# Fitting a minibinder to a heptose phosphatase

This site on D,D-heptose 1,7-bisphosphate phosphatase from Alphaproteobacteria poses a mixed chemical problem. An alanine-rich helix offers little more than methyl groups and backbone, while the arginines and lysines nearby are flexible, charged and well solvated. A binder has to displace water from both kinds of surface. All structures and binding effects described here are predicted by computation, and none is measured.

Target sequence: MLVLLDRDGVLNEDRPDYVRSPAELRMLPGAVEGVRRLTEAGARVAVVTNQACVGKGIVSPSMLEEIHRKLRETILAGGGRLDAIFACTDLPSSHSERRKPAPGMLIEAMRQFGCQPAETVMVGDALRDMEAAARVGCGRILVRTGKGIATQAAGLPREVLPVRVAEDLREAAEQILETAR

Starting minibinder: QQIFDFDDMSPEELVEIFVKVFKQLGFPDSAEARAEAERALASGDPREIRRALREMLRAYEEERS

Predicted structure:
Amino acid sequence: MLVLLDRDGVLNEDRPDYVRSPAELRMLPGAVEGVRRLTEAGARVAVVTNQACVGKGIVSPSMLEEIHRKLRETILAGGGRLDAIFACTDLPSSHSERRKPAPGMLIEAMRQFGCQPAETVMVGDALRDMEAAARVGCGRILVRTGKGIATQAAGLPREVLPVRVAEDLREAAEQILETAR
Amino acid sequence: QQIFDFDDMSPEELVEIFVKVFKQLGFPDSAEARAEAERALASGDPREIRRALREMLRAYEEERS
Repeated sequence: MLVLLDRDGVLNEDRPDYVRSPAELRMLPGAVEGVRRLTEAGARVAVVTNQACVGKGIVSPSMLEEIHRKLRETILAGGGRLDAIFACTDLPSSHSERRKPAPGMLIEAMRQFGCQPAETVMVGDALRDMEAAARVGCGRILVRTGKGIATQAAGLPREVLPVRVAEDLREAAEQILETAR
Repeated sequence: QQIFDFDDMSPEELVEIFVKVFKQLGFPDSAEARAEAERALASGDPREIRRALREMLRAYEEERS
């Protein structure tokens, strides 16, 4: 089983001015525990994140590595593991096939872990997360952290349904593990 | 577990969420966003309000992520 996570709004607090350093990385309630539960159950856990702040020159590639190092360390200290982090650093105007809602990073993750779409669930707080997953046939969970309350209220197009809803990543992990038996 | 139809949300609930998103994100440009939000709210139509909110969220994601 492969679980794909958005970073901002799922693992850590979303910032309108970006997470620009490890000090600005603040974990959301339930995030560390959610990853721990998935790891303990034998799931592979990967992050798939758009980080256009790098392409915009706001965050350097090396600073993004520092932020992601702290993210991995924080998760590990809580008893979980991030098995990979896939980041798209391209500008939105590039229309990169890796930039969600394009599914490129999800395809990369599935290939790296040898998992089929039927064995894969995307957890996100935004419509683009649901769209990327739907395009390749992955399971979909919307969390109500980050932008998730607003995403749900805006309504999801039929093309991304079905979508399960969870209050946060801890509850999303419970739903994933319940259906996996 | 909860795959559901959003057509049941009340206009008041939609308006409340719309206002929160507008204030929290500070986006799009407040003058244009305010005008669009006011037109959608004045319609009283939950589908118009949802469409406006969805477009605001897409614009935020395109610009900020």

At the start, the binder's first and third helices lie against target A150, A153 and A154. Its N-terminal loop reaches target V165, and its C-terminal end meets target R99, R128 and K147. Each step edits the binder's parent sequence, meaning the best design so far, and is compared with it.

## The third helix and its neighbors

Step 1 makes the edit L57A, at a third-helix leucine that rests on target A150. Predicted binding is much weaker, and the binder has no reliable placement. Alanine probably cannot reach a partner as small as itself, leaving a gap between the helices.

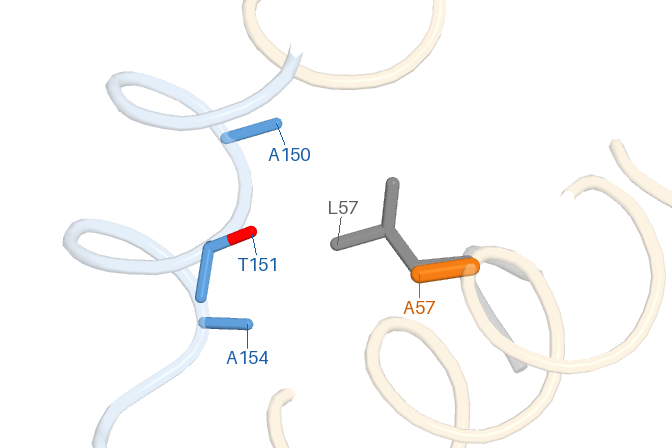
L57A beside target A150, T151 and A154, with the old side chain gray, the new one orange and target residues blue. Each close-up shows one of several predicted models, with close polar atoms joined by dashes; a bond that most other predictions lack is treated as absent in the text.

Step 2 combines R50L, R54Q and R64K. Binder R50 lies against target A154, R54 touches target L127 and hydrogen-bonds to the A154 backbone, and binder R64 bonds to target P16 and Y18. The calculation strongly disfavors the set and finds no convincing arrangement. Lost arginine hydrogen bonds may matter, but the edits cannot be judged separately.

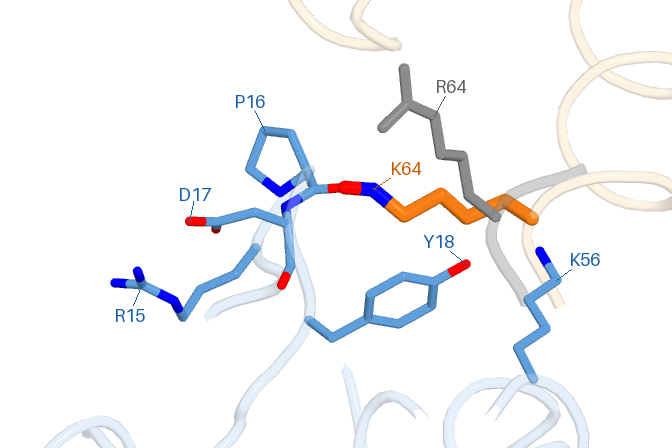
R64K near target R15, P16, D17, Y18 and K56.

Step 3 tries Q2M, V21L and E61Q. Binder Q2 grazes the target strand around V165, V21 meets target A150, and E61 forms salt bridges with target R128 and K147. The modelled interaction gets weaker, and the binder's position becomes uncertain. Removing a negative charge beside these cations is a plausible cause, though the other edits may contribute.

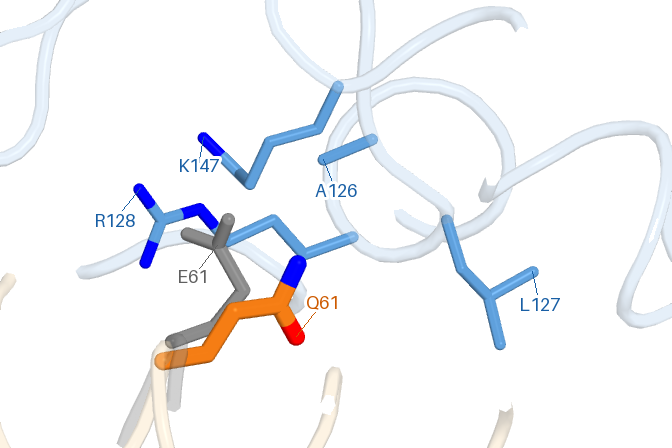
E61Q with target A126, L127, R128 and K147.

Step 4 is E61D alone, shortening that same glutamate, whose backbone also hydrogen-bonds to target R99. Predicted binding is much stronger, and D61 enters the parent sequence. The aspartate keeps the target R128 salt bridge and R99 bond, adds a backbone hydrogen bond to R128, and in this model lets go of target K147. Binder M53's position, still a leucine here, gains contact with target A150, and binder L57 with target K147, while some N-terminal packing is lost. A shorter acid may let the helix sit closer without giving up its charge.

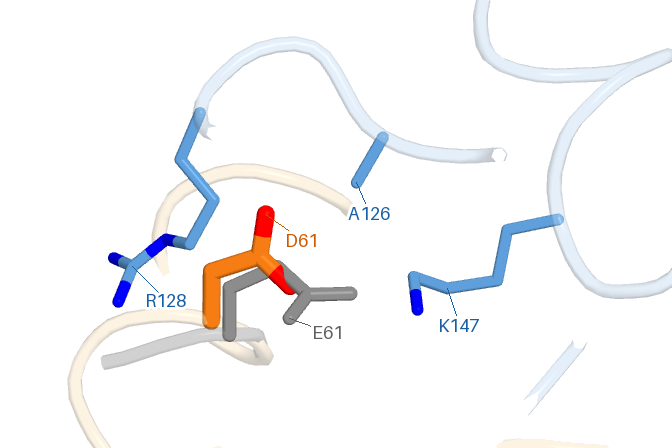
E61D beside target A126, R128 and K147.

## The C-terminal end and the surrounding loops

Step 5 makes R64Y, replacing an arginine that hydrogen-bonds to the backbone of target P16. The calculation disfavors it. Tyrosine only brushes target P16 and Y18, which suggests that a rigid ring cannot present a donor where the flexible arginine does.

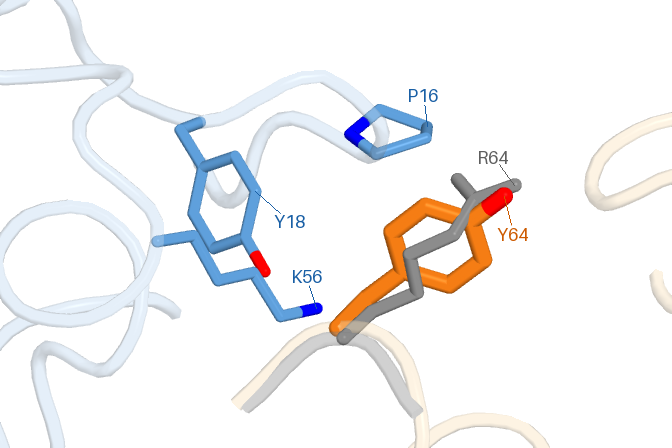
R64Y near target P16, Y18 and K56.

Step 6 brings together V21N, E62R and E63R. Binder V21 covers target A150, E62 skims target P92 and R99, and the backbone of binder E63 bonds to target K56. The modelled interaction gets much weaker. R63 keeps its backbone bond, but N21 hardly reaches target A150 and R62 only grazes target K56. Binder R64 trades target P16 for salt bridges with target D8 and D14, and binder D61 loses its bond to target R99. Poorer nonpolar packing and added positive charge near a basic surface could both contribute.

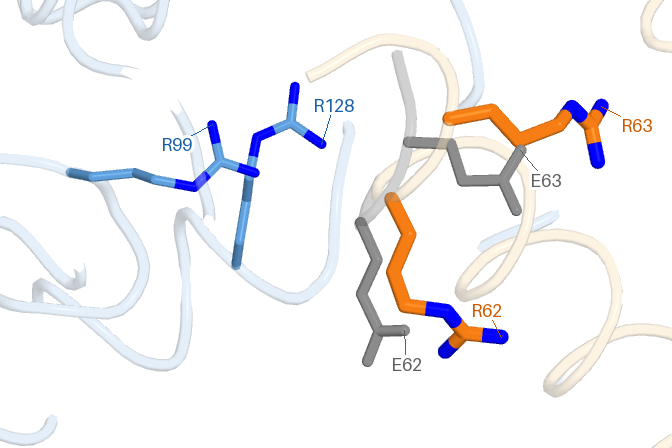
E63R and E62R with target R99 and R128.

Step 7 introduces D5N, R54L, E62I and S65P. Binder D5 has no regular partner, R54 lies against target A154 and bonds to its backbone, E62 skims target R99, and S65 bonds to it through the backbone. Predicted binding is much weaker. L54 retains the packing without the hydrogen bond, while I62 gains a backbone bond to target R99 and P65 gains contacts with target A52 and R128. The lost arginine bond or proline's stiffness may outweigh these gains, but the contacts alone do not explain the result.

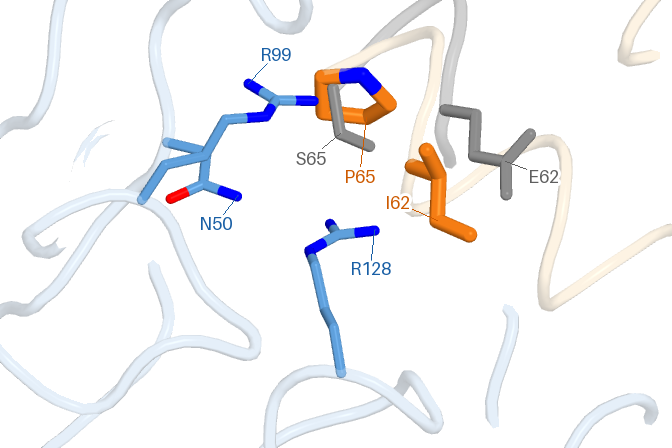
S65P and E62I beside target N50, R99 and R128.

Step 8 applies L14F, Y60Q, E62M and R64F. Binder L14 and E62 touch the target only lightly, Y60 lies against target P16 and K147, and R64 bonds to the target P16 backbone. The combination is strongly disfavored by the calculation, with no dependable bound structure. Removing both the tyrosine ring and the arginine donor may release the target loop around P16.

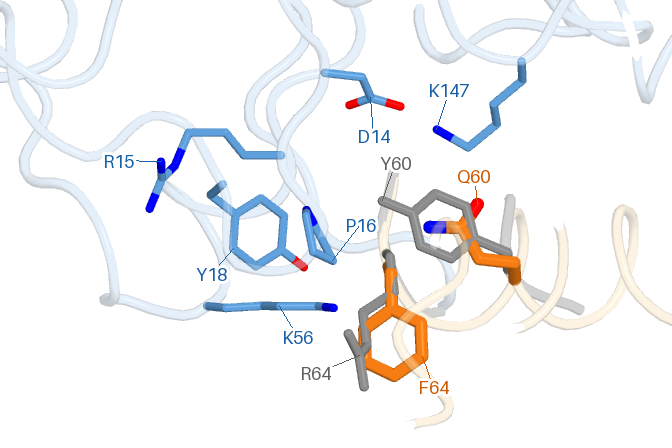
R64F and Y60Q among target D14, R15, P16, Y18, K56 and K147.

## The alanine-rich helix and its flanks

Step 9 combines L53Y, R54E, Y60Q and D61E. Binder L53 spans target A150, A153 and A154, R54 bonds to the target A154 backbone, Y60 meets target P16 and K147, and D61 pairs with target R128. Predicted binding is much weaker, and no clear placement emerges. Undoing step 4 probably costs something, tyrosine may crowd the alanines, and a glutamate side chain cannot donate to a backbone carbonyl.

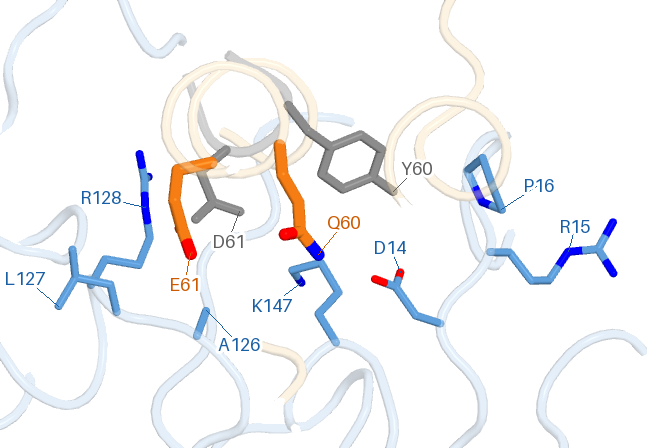
D61E and Y60Q, laid onto the earlier design's pose, near target P16, R128 and K147.

Step 10 makes F6I, R50L, R54F and R64M. Binder F6 touches target G155, R50 and R54 meet target A154, and R64 bonds to target P16. The modelled interaction gets far weaker, leaving the complex poorly defined. As in step 2, the loss of arginines suggests that exposed target backbone needs polar partners, even beside a nonpolar patch.

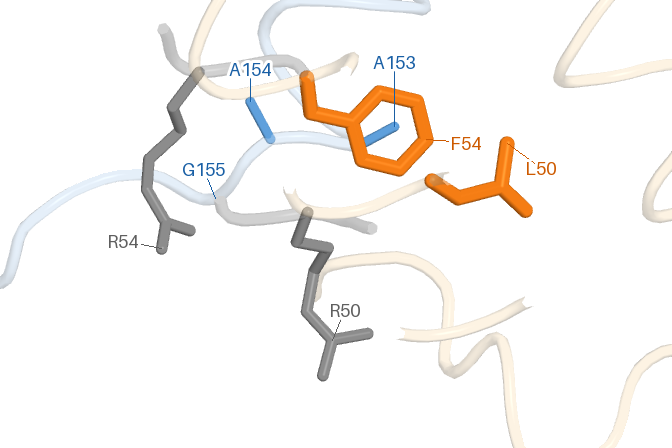
R54F and R50L against target A153, A154 and G155.

Step 11 tries F6Y, F22W, L53M and S65G. Binder F6 rests on target G155, F22 has no lasting target contact, L53 covers the alanines, and the S65 backbone bonds to target R99. The calculation favors this set, and all four edits are carried forward. Y6 touches and hydrogen-bonds to target Q152, W22 stays off the target, M53 still covers the alanines, and G65 adds a backbone bond to target A52. The new hydrogen bonds may help, perhaps aided by glycine's flexibility, but no single edit can take the credit.

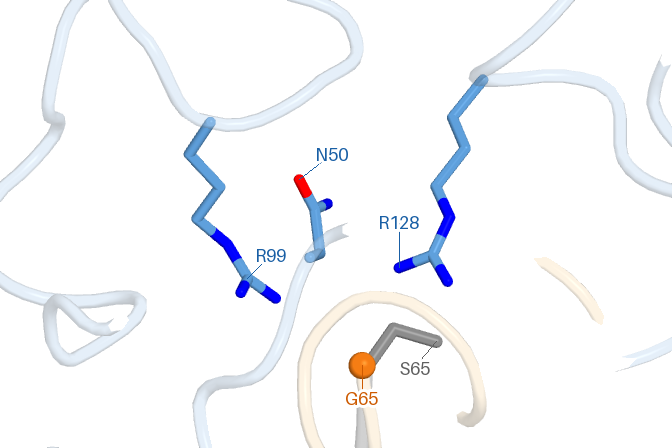
S65G with target N50, R99 and R128.

Step 12 is L57W, at the leucine that now contacts target K147 and A150. Predicted binding is much weaker, and the binder cannot be placed with confidence. Tryptophan is probably too bulky. Together with L57A, this suggests a space suited to a medium-sized side chain.

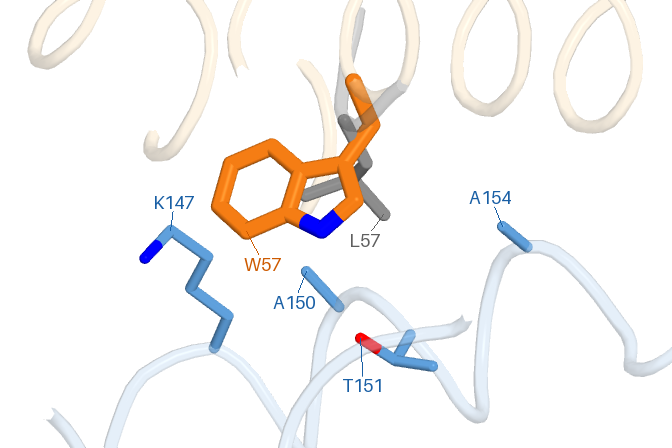
L57W beside target K147, A150, T151 and A154.

Step 13 introduces M9L, V21E, L57N and G65D. Binder M9 touches target A153, V21 and L57 share target A150, and G65 makes backbone bonds to target A52 and R99. The calculation strongly disfavors the variant. L9 and E21 keep their positions' contacts, N57 nearly loses touch, and D65 exchanges the target A52 bond for a salt bridge with target R128. That ion pair probably cannot repay the cost of putting polar groups against the alanines.

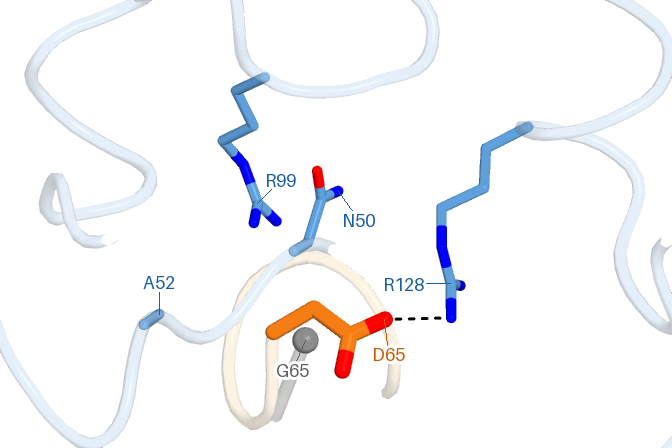
G65D near target N50, A52, R99 and R128.

## The N-terminal loop and the helices behind it

Step 14 applies Q2D, Y6L and E62R. Binder Q2 brushes target V163 and V165, Y6 bonds to target Q152, and the E62 backbone bonds to target R99. The modelled interaction gets stronger, so these edits join the parent sequence. D2 forms a backbone-to-backbone hydrogen bond with target V165, L6 makes only glancing contact, and R62 keeps the bond to target R99. Pairing with the target strand may outweigh the lost tyrosine bond. E62R also appears in step 6, so it is evidently tolerated in at least some combinations.

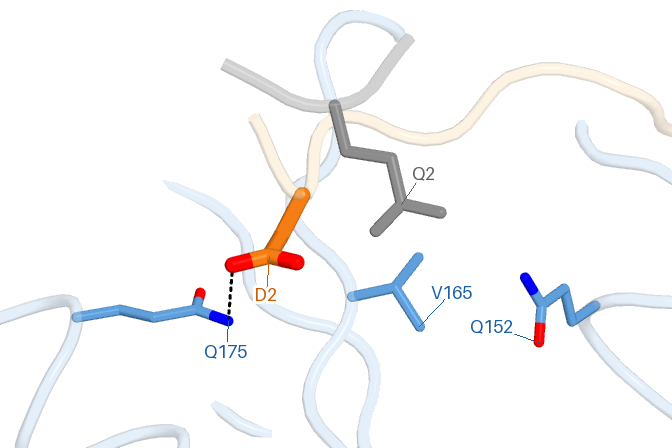
Q2D with target Q152, V165 and Q175.

Step 15 combines R54Y, R58K, Y60I and R64E. Binder R54 bonds to the backbone of target A154 and G155, R58 pairs with target E131, Y60 leans on target K147, and the R64 backbone bonds to target Y18. Predicted binding is much weaker, and the binder shifts. Y54 moves onto target L127 and P157, K58 lacks the salt bridge, and I60 disengages. E64 pairs with target K147 but approaches the like charge of target D14. These changes may together pull the binder out of register, since the strand pairing also disappears.

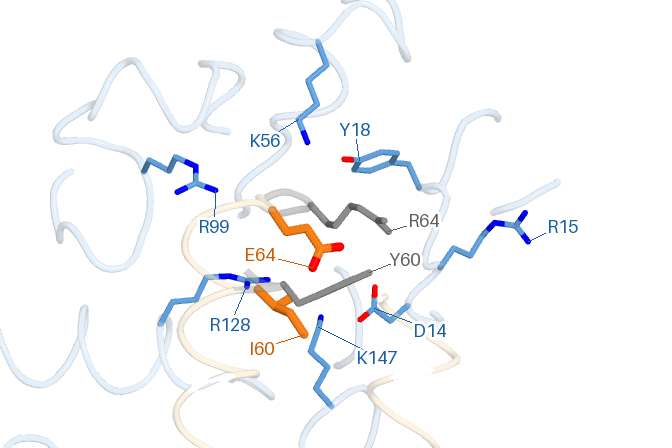
R64E and Y60I among target D14, Y18, R99, R128 and K147.

Step 16 makes I3N, L6Y and V21N. Binder I3 grazes target V163 and R164, L6 skims target Q152, A153 and G155, and V21 sits on target A150. The modelled interaction gets much weaker. N3 finds no regular partner, Y6 settles on target G155, and binder D2 loses its strand bond. N21 still meets target A150, where an amide probably sheds water without compensation, although the loop edits may also matter.

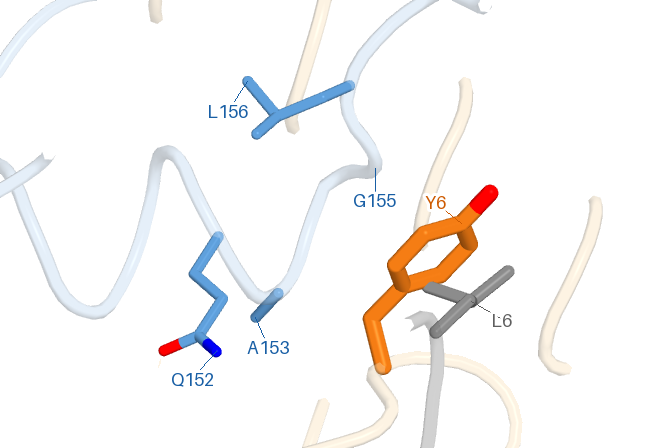
L6Y beside target Q152, A153, G155 and L156.

Step 17 is I49A, at a third-helix residue with no persistent target contact. It is strongly disfavored by the calculation. A49 likewise stays off the target, yet binder D2 and F4 lose their backbone bonds to the target strand. The effect appears indirect, as isoleucine may support the fold that positions the N-terminal loop.

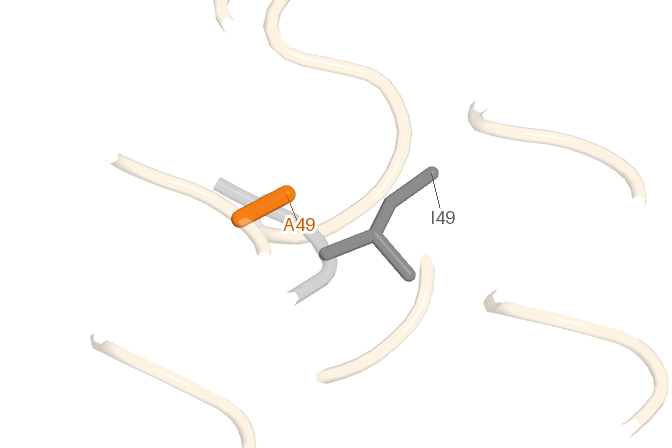
I49A, with no target residue close enough to be drawn.

## The whole interface

The best design comes from step 14, and its predicted binding is much stronger than that of the starting minibinder. It carries Q2D, F6L, F22W, L53M, E61D, E62R and S65G, and its interface is modelled with confidence.

Final sequence: QDIFDLDDMSPEELVEIFVKVWKQLGFPDSAEARAEAERALASGDPREIRRAMREMLRAYDRERG

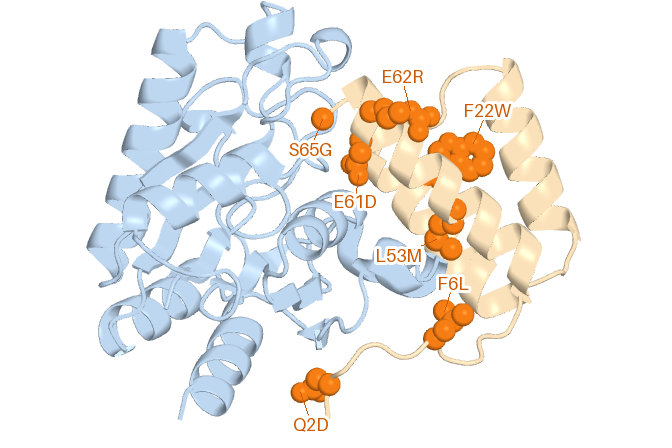
The final complex, with the target pale blue, the binder pale orange and side chains that differ from the start as orange spheres.

The predictions favor a nonpolar center, with binder I17, V21, M53 and L57 covering the target's alanine-rich helix. Position 57 gives the clearest evidence, preferring leucine to both alanine and tryptophan. Around this center, favored designs keep arginines at binder positions 50, 54 and 58, facing target backbone and target E131, and keep binder Y60 against target K147.

At the basic patch, the calculation prefers a short acid at binder position 61, which pairs with both target R128 and K147 in the final model. It also prefers arginine to tyrosine at binder position 64. Both ends of the binder attach largely through backbone hydrogen bonds: D2 and F4 pair with target V165 and V163, the F4 ring nestles among nearby nonpolar residues, and G65 meets target A52 and R99.

The predictions argue against trimming binder I49, even though it makes no steady target contact. Less certainly, because the evidence comes from combined edits, they argue against polar side chains facing target A150 and against replacing the arginines around the rim.